# Antibody interface with an XRE family regulator

The target is a DNA-binding XRE family transcriptional regulator from Verrucomicrobiaceae, possibly a single domain of it.

Target sequence: MERALVLILKRERERVGISATKLAEQIGISRTTITHLENDDARPTFWVLRKIAAGLKVDISECVVEALEAEVKAKPNKKR

Starting antibody Fv: VH: QVQLQQSGPGLVKPSQTLSLTCAISGDSIRSSSRARNWIRQSPSRGLEWLGRISLSFPPENDYALSVKSRITINPDTSKNQFSLQLNSVTPEDTAVYYCARAPRHHIDVFGIWGQGTLVTVSS VL: DIQMTQSPSSLSASVGDRVTITCRASQTINRFLAWYQQKPGKAPKLLIYAASSLQSGVPSRFSGSGSGTDFTLTISSLQPEDFATYYCQQDYGSPTFGQGTKVEIK

Modelled complex:
């Protein structure tokens, strides 16, 4: 779920054409924080994810729902 | 299909409160965090964003500076609706008012719109 | 507030024409730009968000381009249902709209 959420936020960042370092500057965090997060070199805190979503003008709750849906679709359906 | 249906009076006297309601079908305001917005359109000012409510975590409202002192947007989860109240109206508040919902993930992009309500502010 | 200026204010075109509408922001807004179509008596309809992402259900003859301050909406082959007023809107800051471009039948 955490990795899927980070990748969704990366997709939205790329869609609006802002670099990871520029976004970090805009939201007041270390310039390398987003880069390390996106490269799976660091684990995100909730605080950082909220700031990223706010800076991208995206709803983090909606992104979490998408991340959870992606996990459900990736699992093979089992007999109940 | 998600649809937004607006209701409210079309004539309001100066200094009174403009009140409009947006009913949601095909979606639940209680279980959906999608941003809900009010926009108005007049010949003199064109399209003008008024404000937003989001039930995301954390929940937040945001209002245009031009109306911030006079506006309130509230959800009514039991009726699956959200409302606009604009206090102390003048004839300059005459416009077609729209409610809108953002597309998935977005906050200030307006994907689905209500039908519009002409509100005339006149004595 | 970020000012959005559209060009032209109106244009006349024939079915089948390629139509181009521009939008300029008063400061850089990266790709935080949407395009809407509005027909008389109707609410605006979202066509494009994030400068070039096509909204679901919108015909592929509509496309958007640009980044920074200069943006373009293109209709590759104008259809009868495309005669309308078009608006750009930024969501980099508090949302603001352009004044609109009316596309009329020639």
């Amino acid at each position: 779920m955490e990795r899927a959420l980070v990748l969704i936020l990366k997709r939205e960042r790329e869609r609006v054409g802002i670099s990871a370092t520029k976004l970090a500057e805009q939201i007041g965090i270390s310039r390398t924080t987003i880069t390390h997060l996106e490269n799976d070199d660091a684990r995100p805190t909730f605080w950082v994810l909220r700031k990223i979503a706010a800076g991208l003008k995206v709803d983090i709750s909606e992104c979490v729902v998408e991340a959870l849906e992606a996990e459900v679709k990736a699992k093979p359906n089992k007999k109940r | 299909q998600v649809q937004l249906q607006q209701s409210g009076p079309g004539l309001v006297k100066p200094s009174q409160t403009l009140s409009l309601t947006c009913a949601i079908s095909g979606d639940s305001i209680r279980s959906s965090s999608r941003a809900r917005n009010w926009i108005r359109q007049s010949p003199s000012r064109g399209l003008e964003w008024l404000g937003r409510i989001s039930l995301s975590f954390p929940p937040e409202n945001d209002y245009a500076l031009s109306v911030k002192s006079r506006i309130t947007i509230n959800p009514d989860t039991s009726k699956n609706q959200f409302s606009l109240q604009l206090n102390s109206v003048t004839p300059e508040d005459t416009a077609v008012y729209y409610c809108a919902r953002a597309p998935r993930h977005h906050i200030d992009v307006f994907g689905i719109w209500g039908q519009g309500t002409l509100v005339t502010v006149s004595s | 507030d970020i000012q959005m200026t559209q060009s032209p204010s109106s244009l006349s075109a024939s079915v089948g024409d390629r139509v181009t509408i521009t939008c300029r922001a008063s400061q850089t807004i990266n790709r935080f730009l949407a395009w809407y179509q509005q027909k008389p008596g109707k609410a605006p309809k979202l066509l494009i968000y994030a400068a070039s992402s096509l909204q679901s259900g919108v015909p592929s003859r509509f496309s958007g381009s640009g980044s920074g301050t200069d943006f373009t909406l293109t209709i590759s082959s104008l259809q009868p249902e495309d005669f309308a007023t078009y608006y750009c809107q930024q969501d980099y800051g508090s949302p603001t709209f352009g004044q609109g471009t009316k596309v009329e039948i020639k």

The site on the target includes a helix ending in Arg15 and Val16, the Gly17–Ile18 turn, the Lys57–Asp59 loop, and an acidic helix bearing Glu62, Glu66 and Glu69. Binder residues carry H: for the heavy chain or L: for the light chain, and unprefixed residues belong to the target. Numbering runs sequentially along each chain. All structures and binding effects here are computed rather than measured.

Each mutant is built on the baseline, the best design so far, and its swaps are kept only if it becomes the new baseline.

## The heavy chain and the acidic helix

The first mutant is H:S33K/H:H105V/L:A50L. H:Ser33 hydrogen-bonds to Asp59 and Glu62, and L:Ala50 rests against Arg15. In CDR-H3, H:His105 pairs backbones with Asp59, lies against Glu62 and Cys63, and hydrogen-bonds to Glu66. On assessment, the mutant is predicted to underperform the baseline by a wide margin. It cannot be placed reliably on the target. Valine's inability to hydrogen-bond to Glu66 may contribute, as may crowding from the two enlarged side chains.

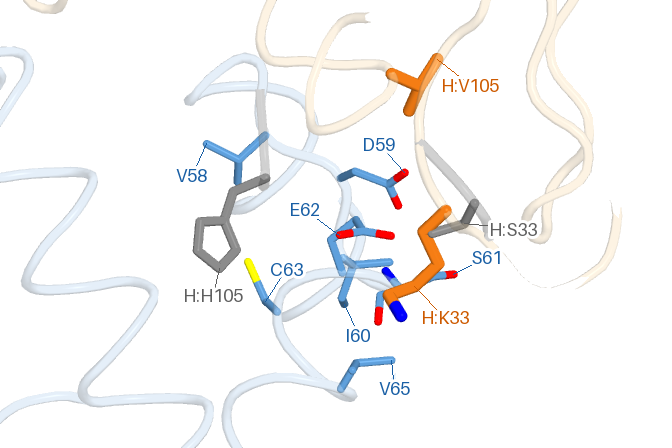
H:H105V and H:S33K laid onto the earlier pose near Asp59 and Glu62, with old side chains gray, new ones orange and target residues blue. Throughout, dashed lines are the polar contacts of just the one model drawn; only those that persist from model to model count as bonds in the text.

In H:S32A/H:R104V/L:S53N, the outgoing H:Ser32 and L:Ser53 only graze Glu62 and Arg15, respectively, while H:Arg104 leans on Glu66 and forms a salt bridge with Glu69. If these swaps are made, binding is likely to be much poorer. No dependable pose emerges, plausibly because a positive charge facing the acidic helix is gone.

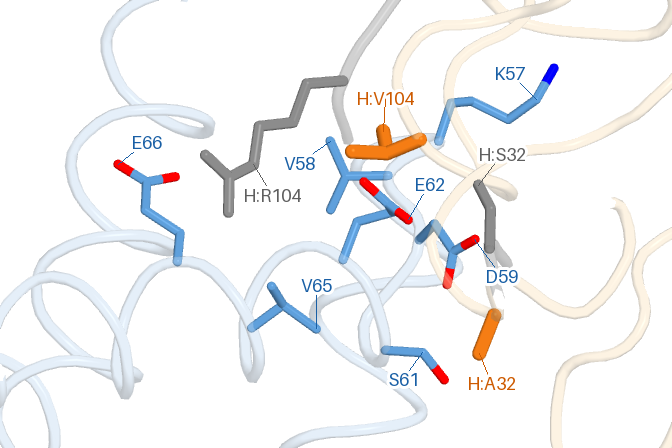
H:R104V and H:S32A laid onto the earlier pose near Glu62, Val65 and Glu66.

H:S33Y/H:H105Y/L:F32R revisits H:Ser33 and H:His105, both beside Asp59 and Glu62, and replaces L:Phe32, which sits against Val16, Leu56 and Lys57. Carrying these swaps, the Fv is predicted to be a far stronger binder, and it becomes the baseline. H:Tyr105 keeps the histidine's contacts and adds Val58. L:Arg32 stays against Val16 and Lys57 and hydrogen-bonds to the Leu56 backbone, while H:Tyr33 merely brushes Asp59. The larger ring of H:Tyr105 may fit the helix better, though its effect is not isolated.

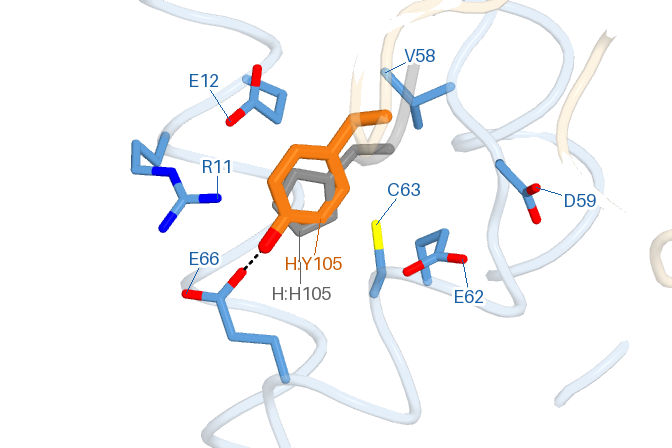
H:H105Y beside Val58, Asp59, Glu62, Cys63 and Glu66.

H:Y33S/H:Y105H/H:H106R reverts both tyrosines near Asp59 and replaces H:His106, which hydrogen-bonds to Glu12. Versus the baseline, this mutant is expected to bind far worse. The pose shifts: neither restored residue holds a steady contact, H:Arg106 lands on Lys73, and H:Ile107 and L:Arg32 lose contacts with Lys57. This suggests that H:Tyr105 helps seat CDR-H3, at least in this background.

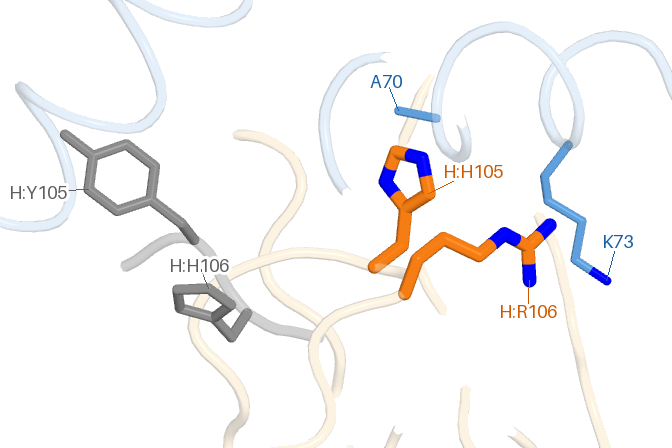
H:Y105H and H:H106R near Ala70 and Lys73, with the old binder laid onto the new pose.

## Both chains around Val16 and Lys57

H:S56T/L:R31K/L:Y92S alters H:Ser56 and L:Tyr92, which hydrogen-bond to Asp59 and Gln26, respectively. It also alters L:Arg31, which bonds to the backbone of Arg15 and Val16 and lies along Val16 and Gly17. In short, the prediction is much worse binding. The complex has no trustworthy pose. Lysine keeps arginine's charge but lacks its spread of hydrogen-bond donors, and serine has less reach than tyrosine; either could matter.

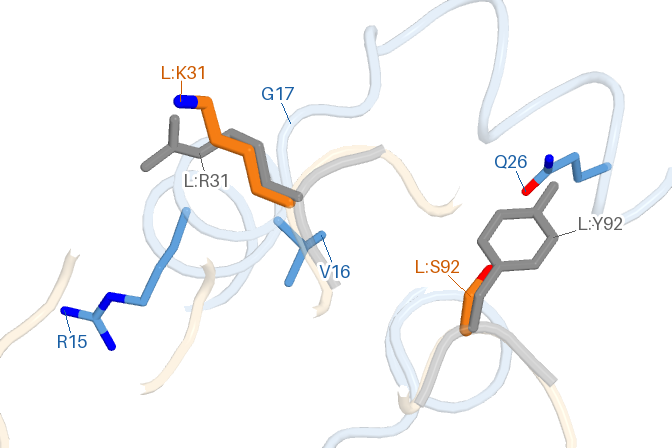
L:R31K and L:Y92S laid onto the earlier pose near Arg15, Val16, Gly17 and Gln26.

H:Y33S/H:H106R/L:R32F replaces H:Tyr33 at the edge of Asp59, H:His106 at Glu12, and L:Arg32 at Val16, Leu56 and Lys57. The computed effect is favorable for binding, and this mutant becomes the baseline. H:Ser33 regains its hydrogen bond to Asp59, and L:Phe32 recovers its original packing. H:Arg106 rests on Lys57 and takes over the bond to the Leu56 backbone.

The design now differs from the start only by H:H105Y/H:H106R. Since H:Y33S/H:H106R also appears in the mutant whose pose shifts, its value seems to depend on having H:Tyr105, L:Phe32 or both.

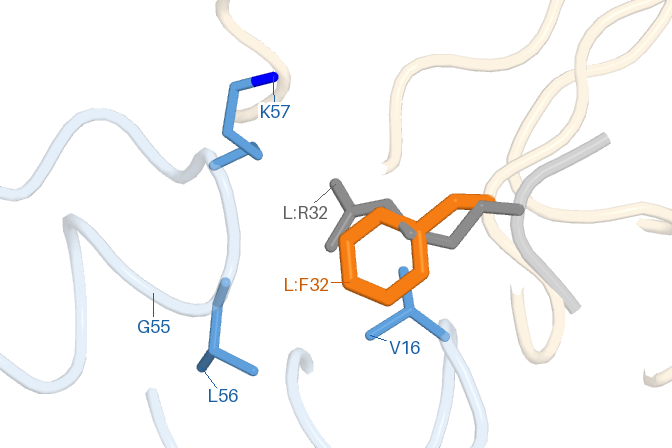
L:R32F beside Val16, Gly55, Leu56 and Lys57.

H:R34Y/L:R31L/L:G93S involves H:Arg34, salt-bridged to Glu62; L:Arg31, bonded to the Arg15–Val16 backbone; and L:Gly93, whose backbone bonds to Lys57. Once assessed, the mutant falls far below the baseline in predicted binding. Its placement is uncertain, but losing the charge and side-chain donors of both arginines is a plausible cause.

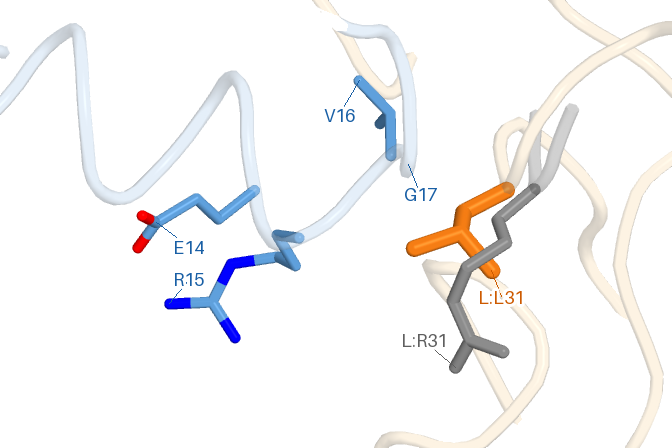
L:R31L laid onto the earlier pose near Glu14, Arg15, Val16 and Gly17.

## The Gly17–Ile18 turn and the heavy-chain loops

In H:S33Q/H:R104K/L:N30H, the outgoing H:Ser33 bonds to Asp59, and H:Arg104 touches Glu62 and pairs with Glu69. L:Asn30, in CDR-L1, lies on Gly17 and Ile18 and bonds to the Gly17 backbone. If these swaps are made, binding is expected to be far poorer. No convincing pose is found. Lysine preserves the positive charge, so side-chain shape at one or more of these positions may be the issue.

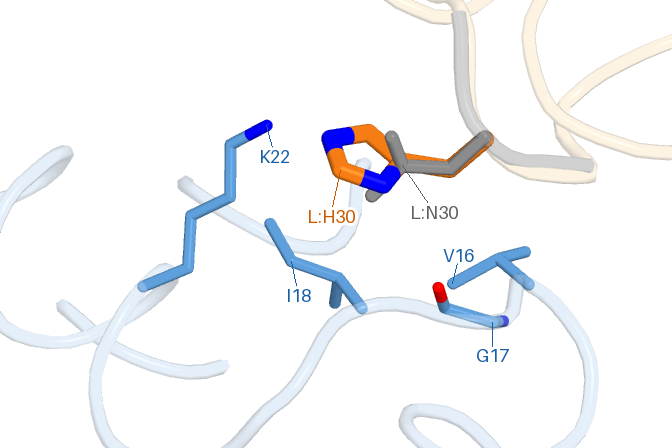
L:N30H laid onto the earlier pose near Gly17, Ile18 and Lys22.

H:I107S/L:N30E/L:F32L changes L:Asn30 on the turn and L:Phe32 on Val16, Leu56 and Lys57. It also changes H:Ile107, which covers Lys57 through Asp59 and pairs backbones with Lys57. With these swaps, the Fv is modelled as a much weaker binder, and its docking is unresolved. Shrinking two hydrophobic side chains probably loosens the packing around Lys57, although the new glutamate may also contribute.

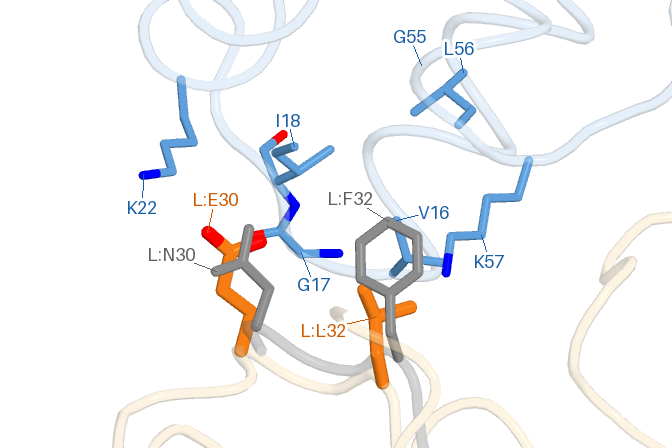
L:N30E and L:F32L beside Val16, Gly17, Ile18 and Lys57.

H:P58W/H:Y105T/L:N30M replaces H:Pro58 against Arg50, L:Asn30 on the turn, and H:Tyr105, which here reaches Glu12, Asp59, Glu62, Cys63 and Glu66. Against the baseline, it is predicted to bind far worse. H:Thr105 has no lasting contact, while H:Trp58 and L:Met30 only skim Ala54 and Val16, respectively. Threonine seems too short to stand in for tyrosine, but all three positions lose their partners.

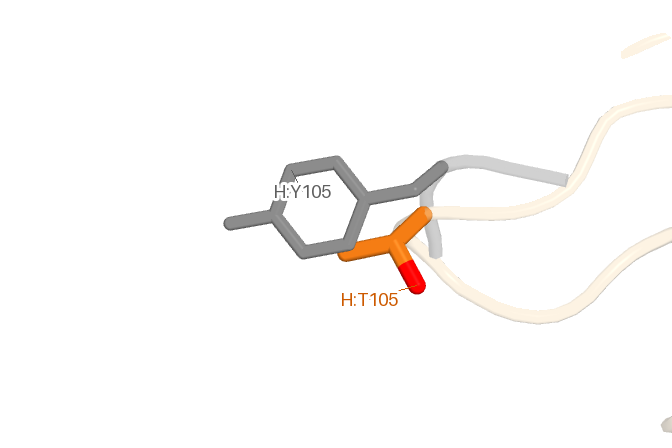
H:Y105T with the old binder laid onto the new pose and no target residue close enough to draw.

H:S33Y/L:N30Y/L:Y49D changes H:Ser33 at Asp59, L:Asn30 on the turn, and the framework residue L:Tyr49, which scarcely meets Arg15. The short version is better predicted binding, and these swaps enter the baseline. L:Asp49 forms a salt bridge with Arg15, L:Tyr30 lies over Gly17 and Ile18, and H:Tyr33 again only brushes Asp59. The new charge pair and ring packing may outweigh the lost hydrogen bonds and the approach of H:Arg106 to the like-charged Arg15.

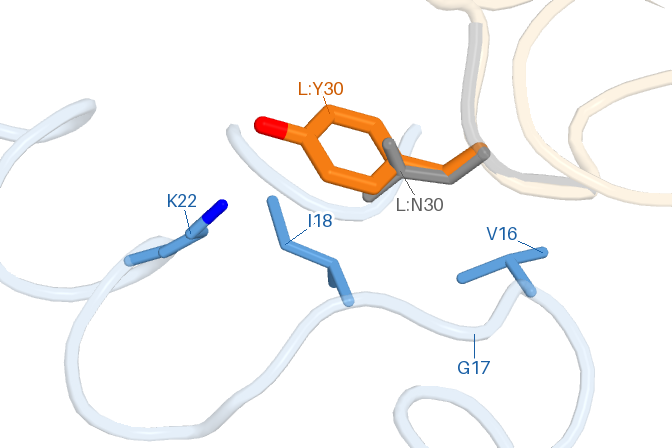
L:N30Y beside Val16, Gly17, Ile18 and Lys22.

## Around Asp59, Glu62 and Arg15

In H:S56R/H:R106D/L:Y92S, the outgoing H:Ser56 bonds to Asp59, and L:Tyr92 both bonds to and rests on Gln26. H:Arg106 engages Leu56 and Lys57, close to Arg15. The modelled effect is strongly unfavorable for binding, with no reliable pose. Any relief of repulsion near Arg15 is apparently outweighed, perhaps by lost contacts or the bulk of H:Arg56.

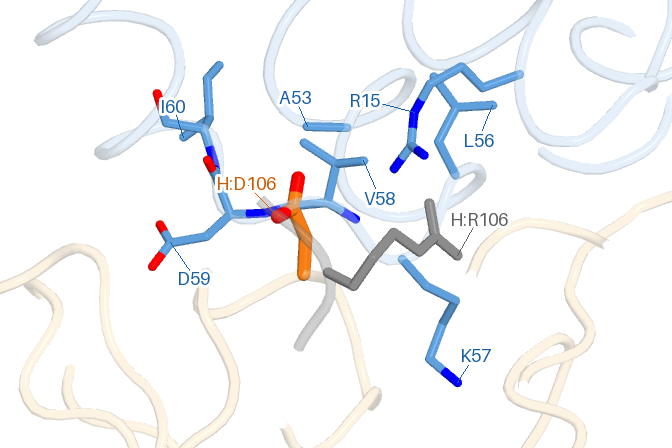
H:R106D laid onto the earlier pose near Arg15, Leu56, Lys57 and Asp59.

H:S56E/L:Y30R/L:S53R puts charges in place of H:Ser56 at Asp59, L:Tyr30 on the turn, and L:Ser53, which now hydrogen-bonds to Arg15. Assessed together, these swaps are predicted to leave binding far below the baseline's. H:Glu56 finds no stable partner, L:Arg30 moves to Lys22, and L:Arg53 presses against Arg15. Like-charge repulsion at Asp59 and Arg15 is a likely contributor.

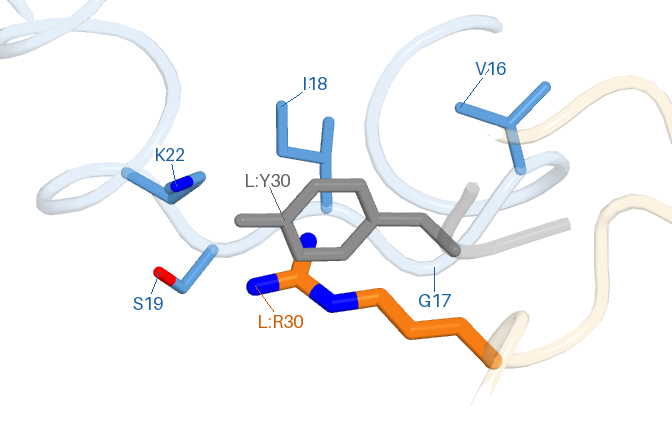
L:Y30R beside Gly17, Ile18, Ser19 and Lys22.

H:R34H/H:Y105A/L:F32V replaces H:Arg34, paired with Glu62; H:Tyr105, spanning Glu12 and the acidic helix; and L:Phe32, against Val16, Leu56 and Lys57. Carrying them, the Fv is expected to be a much weaker binder. H:His34 offers Glu62 a hydrogen bond in place of the salt bridge, and L:Val32 reaches only Val16. H:Ala105 keeps the backbone pairing with Asp59 but loses Glu12, Cys63 and Glu66. The smaller side chains appear to underfill the interface.

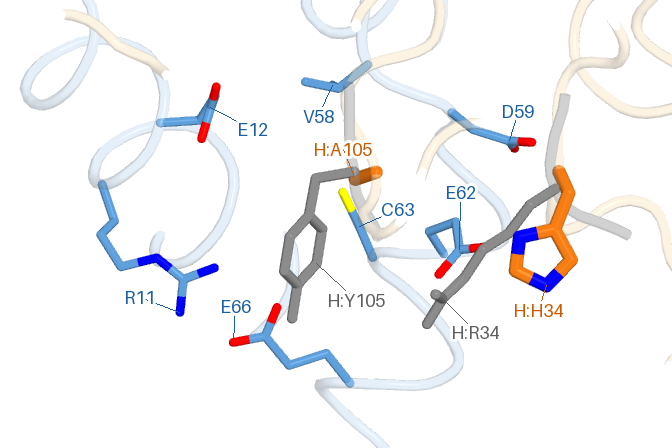
H:Y105A and H:R34H beside Glu12, Asp59, Glu62, Cys63 and Glu66.

H:R30Y/L:Y30R/L:S53T changes H:Arg30 against Val65, L:Tyr30 over Gly17 and Ile18, and L:Ser53 at Arg15. Versus the baseline, its computed binding is far worse. H:Tyr30 and L:Thr53 preserve their predecessors' contacts, but L:Arg30 misses Ile18, and H:Ile107 loses its backbone pairing with Lys57. These modest changes do not fully explain so large a drop.

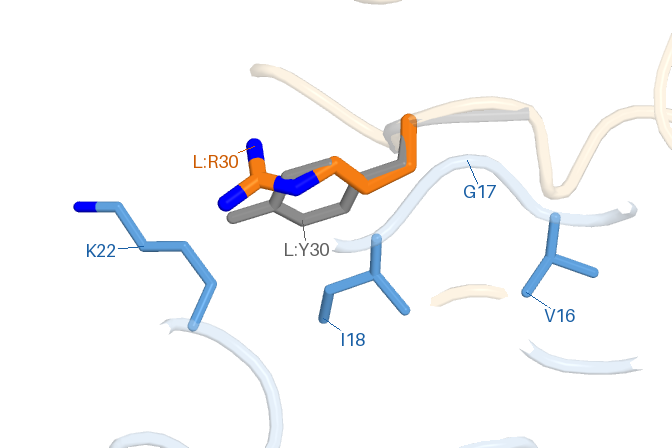
L:Y30R beside Val16, Gly17, Ile18 and Lys22.

## The whole interface

The best design carries H:S33Y/H:H105Y/H:H106R/L:N30Y/L:Y49D. Its interface is confidently modelled, and it is predicted to bind far better than the start.

Final Fv: VH: QVQLQQSGPGLVKPSQTLSLTCAISGDSIRSSYRARNWIRQSPSRGLEWLGRISLSFPPENDYALSVKSRITINPDTSKNQFSLQLNSVTPEDTAVYYCARAPRYRIDVFGIWGQGTLVTVSS VL: DIQMTQSPSSLSASVGDRVTITCRASQTIYRFLAWYQQKPGKAPKLLIDAASSLQSGVPSRFSGSGSGTDFTLTISSLQPEDFATYYCQQDYGSPTFGQGTKVEIK

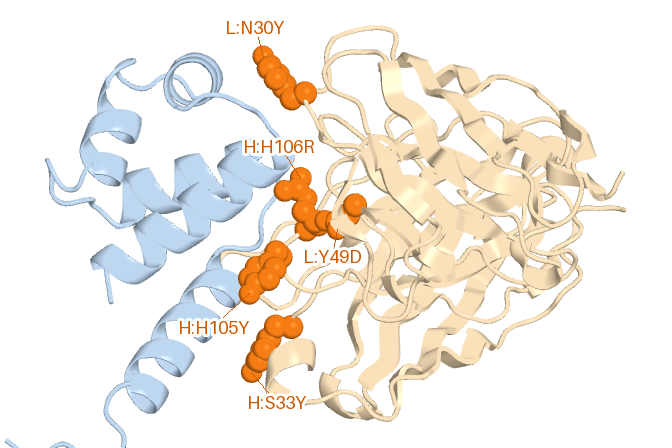
The final complex, with the target pale blue, the binder pale orange and side chains that differ from the start as orange spheres.

Because the swaps come in groups, preferences at single positions are inferences. Along the acidic helix, the predictions favor long positive side chains, H:Arg34 and H:Arg104, together with H:Tyr105, an aromatic residue that both packs and hydrogen-bonds. Around Lys57 they favor hydrophobic bulk from H:Ile107 and L:Phe32, a countercharge from H:Asp108, and a donor to the Leu56 backbone such as H:Arg106.

From Arg15 to Ile18, the favored set is acidic L:Asp49, backbone-bonding L:Arg31 and aromatic L:Tyr30. Small polar H:Ser56 and L:Ser53 suit Asp59 and Arg15, respectively, and L:Tyr92 reaches Gln26. The predictions argue against shrinking the central aromatic and hydrophobic residues, replacing the heavy-chain arginines or L:Arg31 even with lysine, and adding like charges directly opposite Asp59 or Arg15.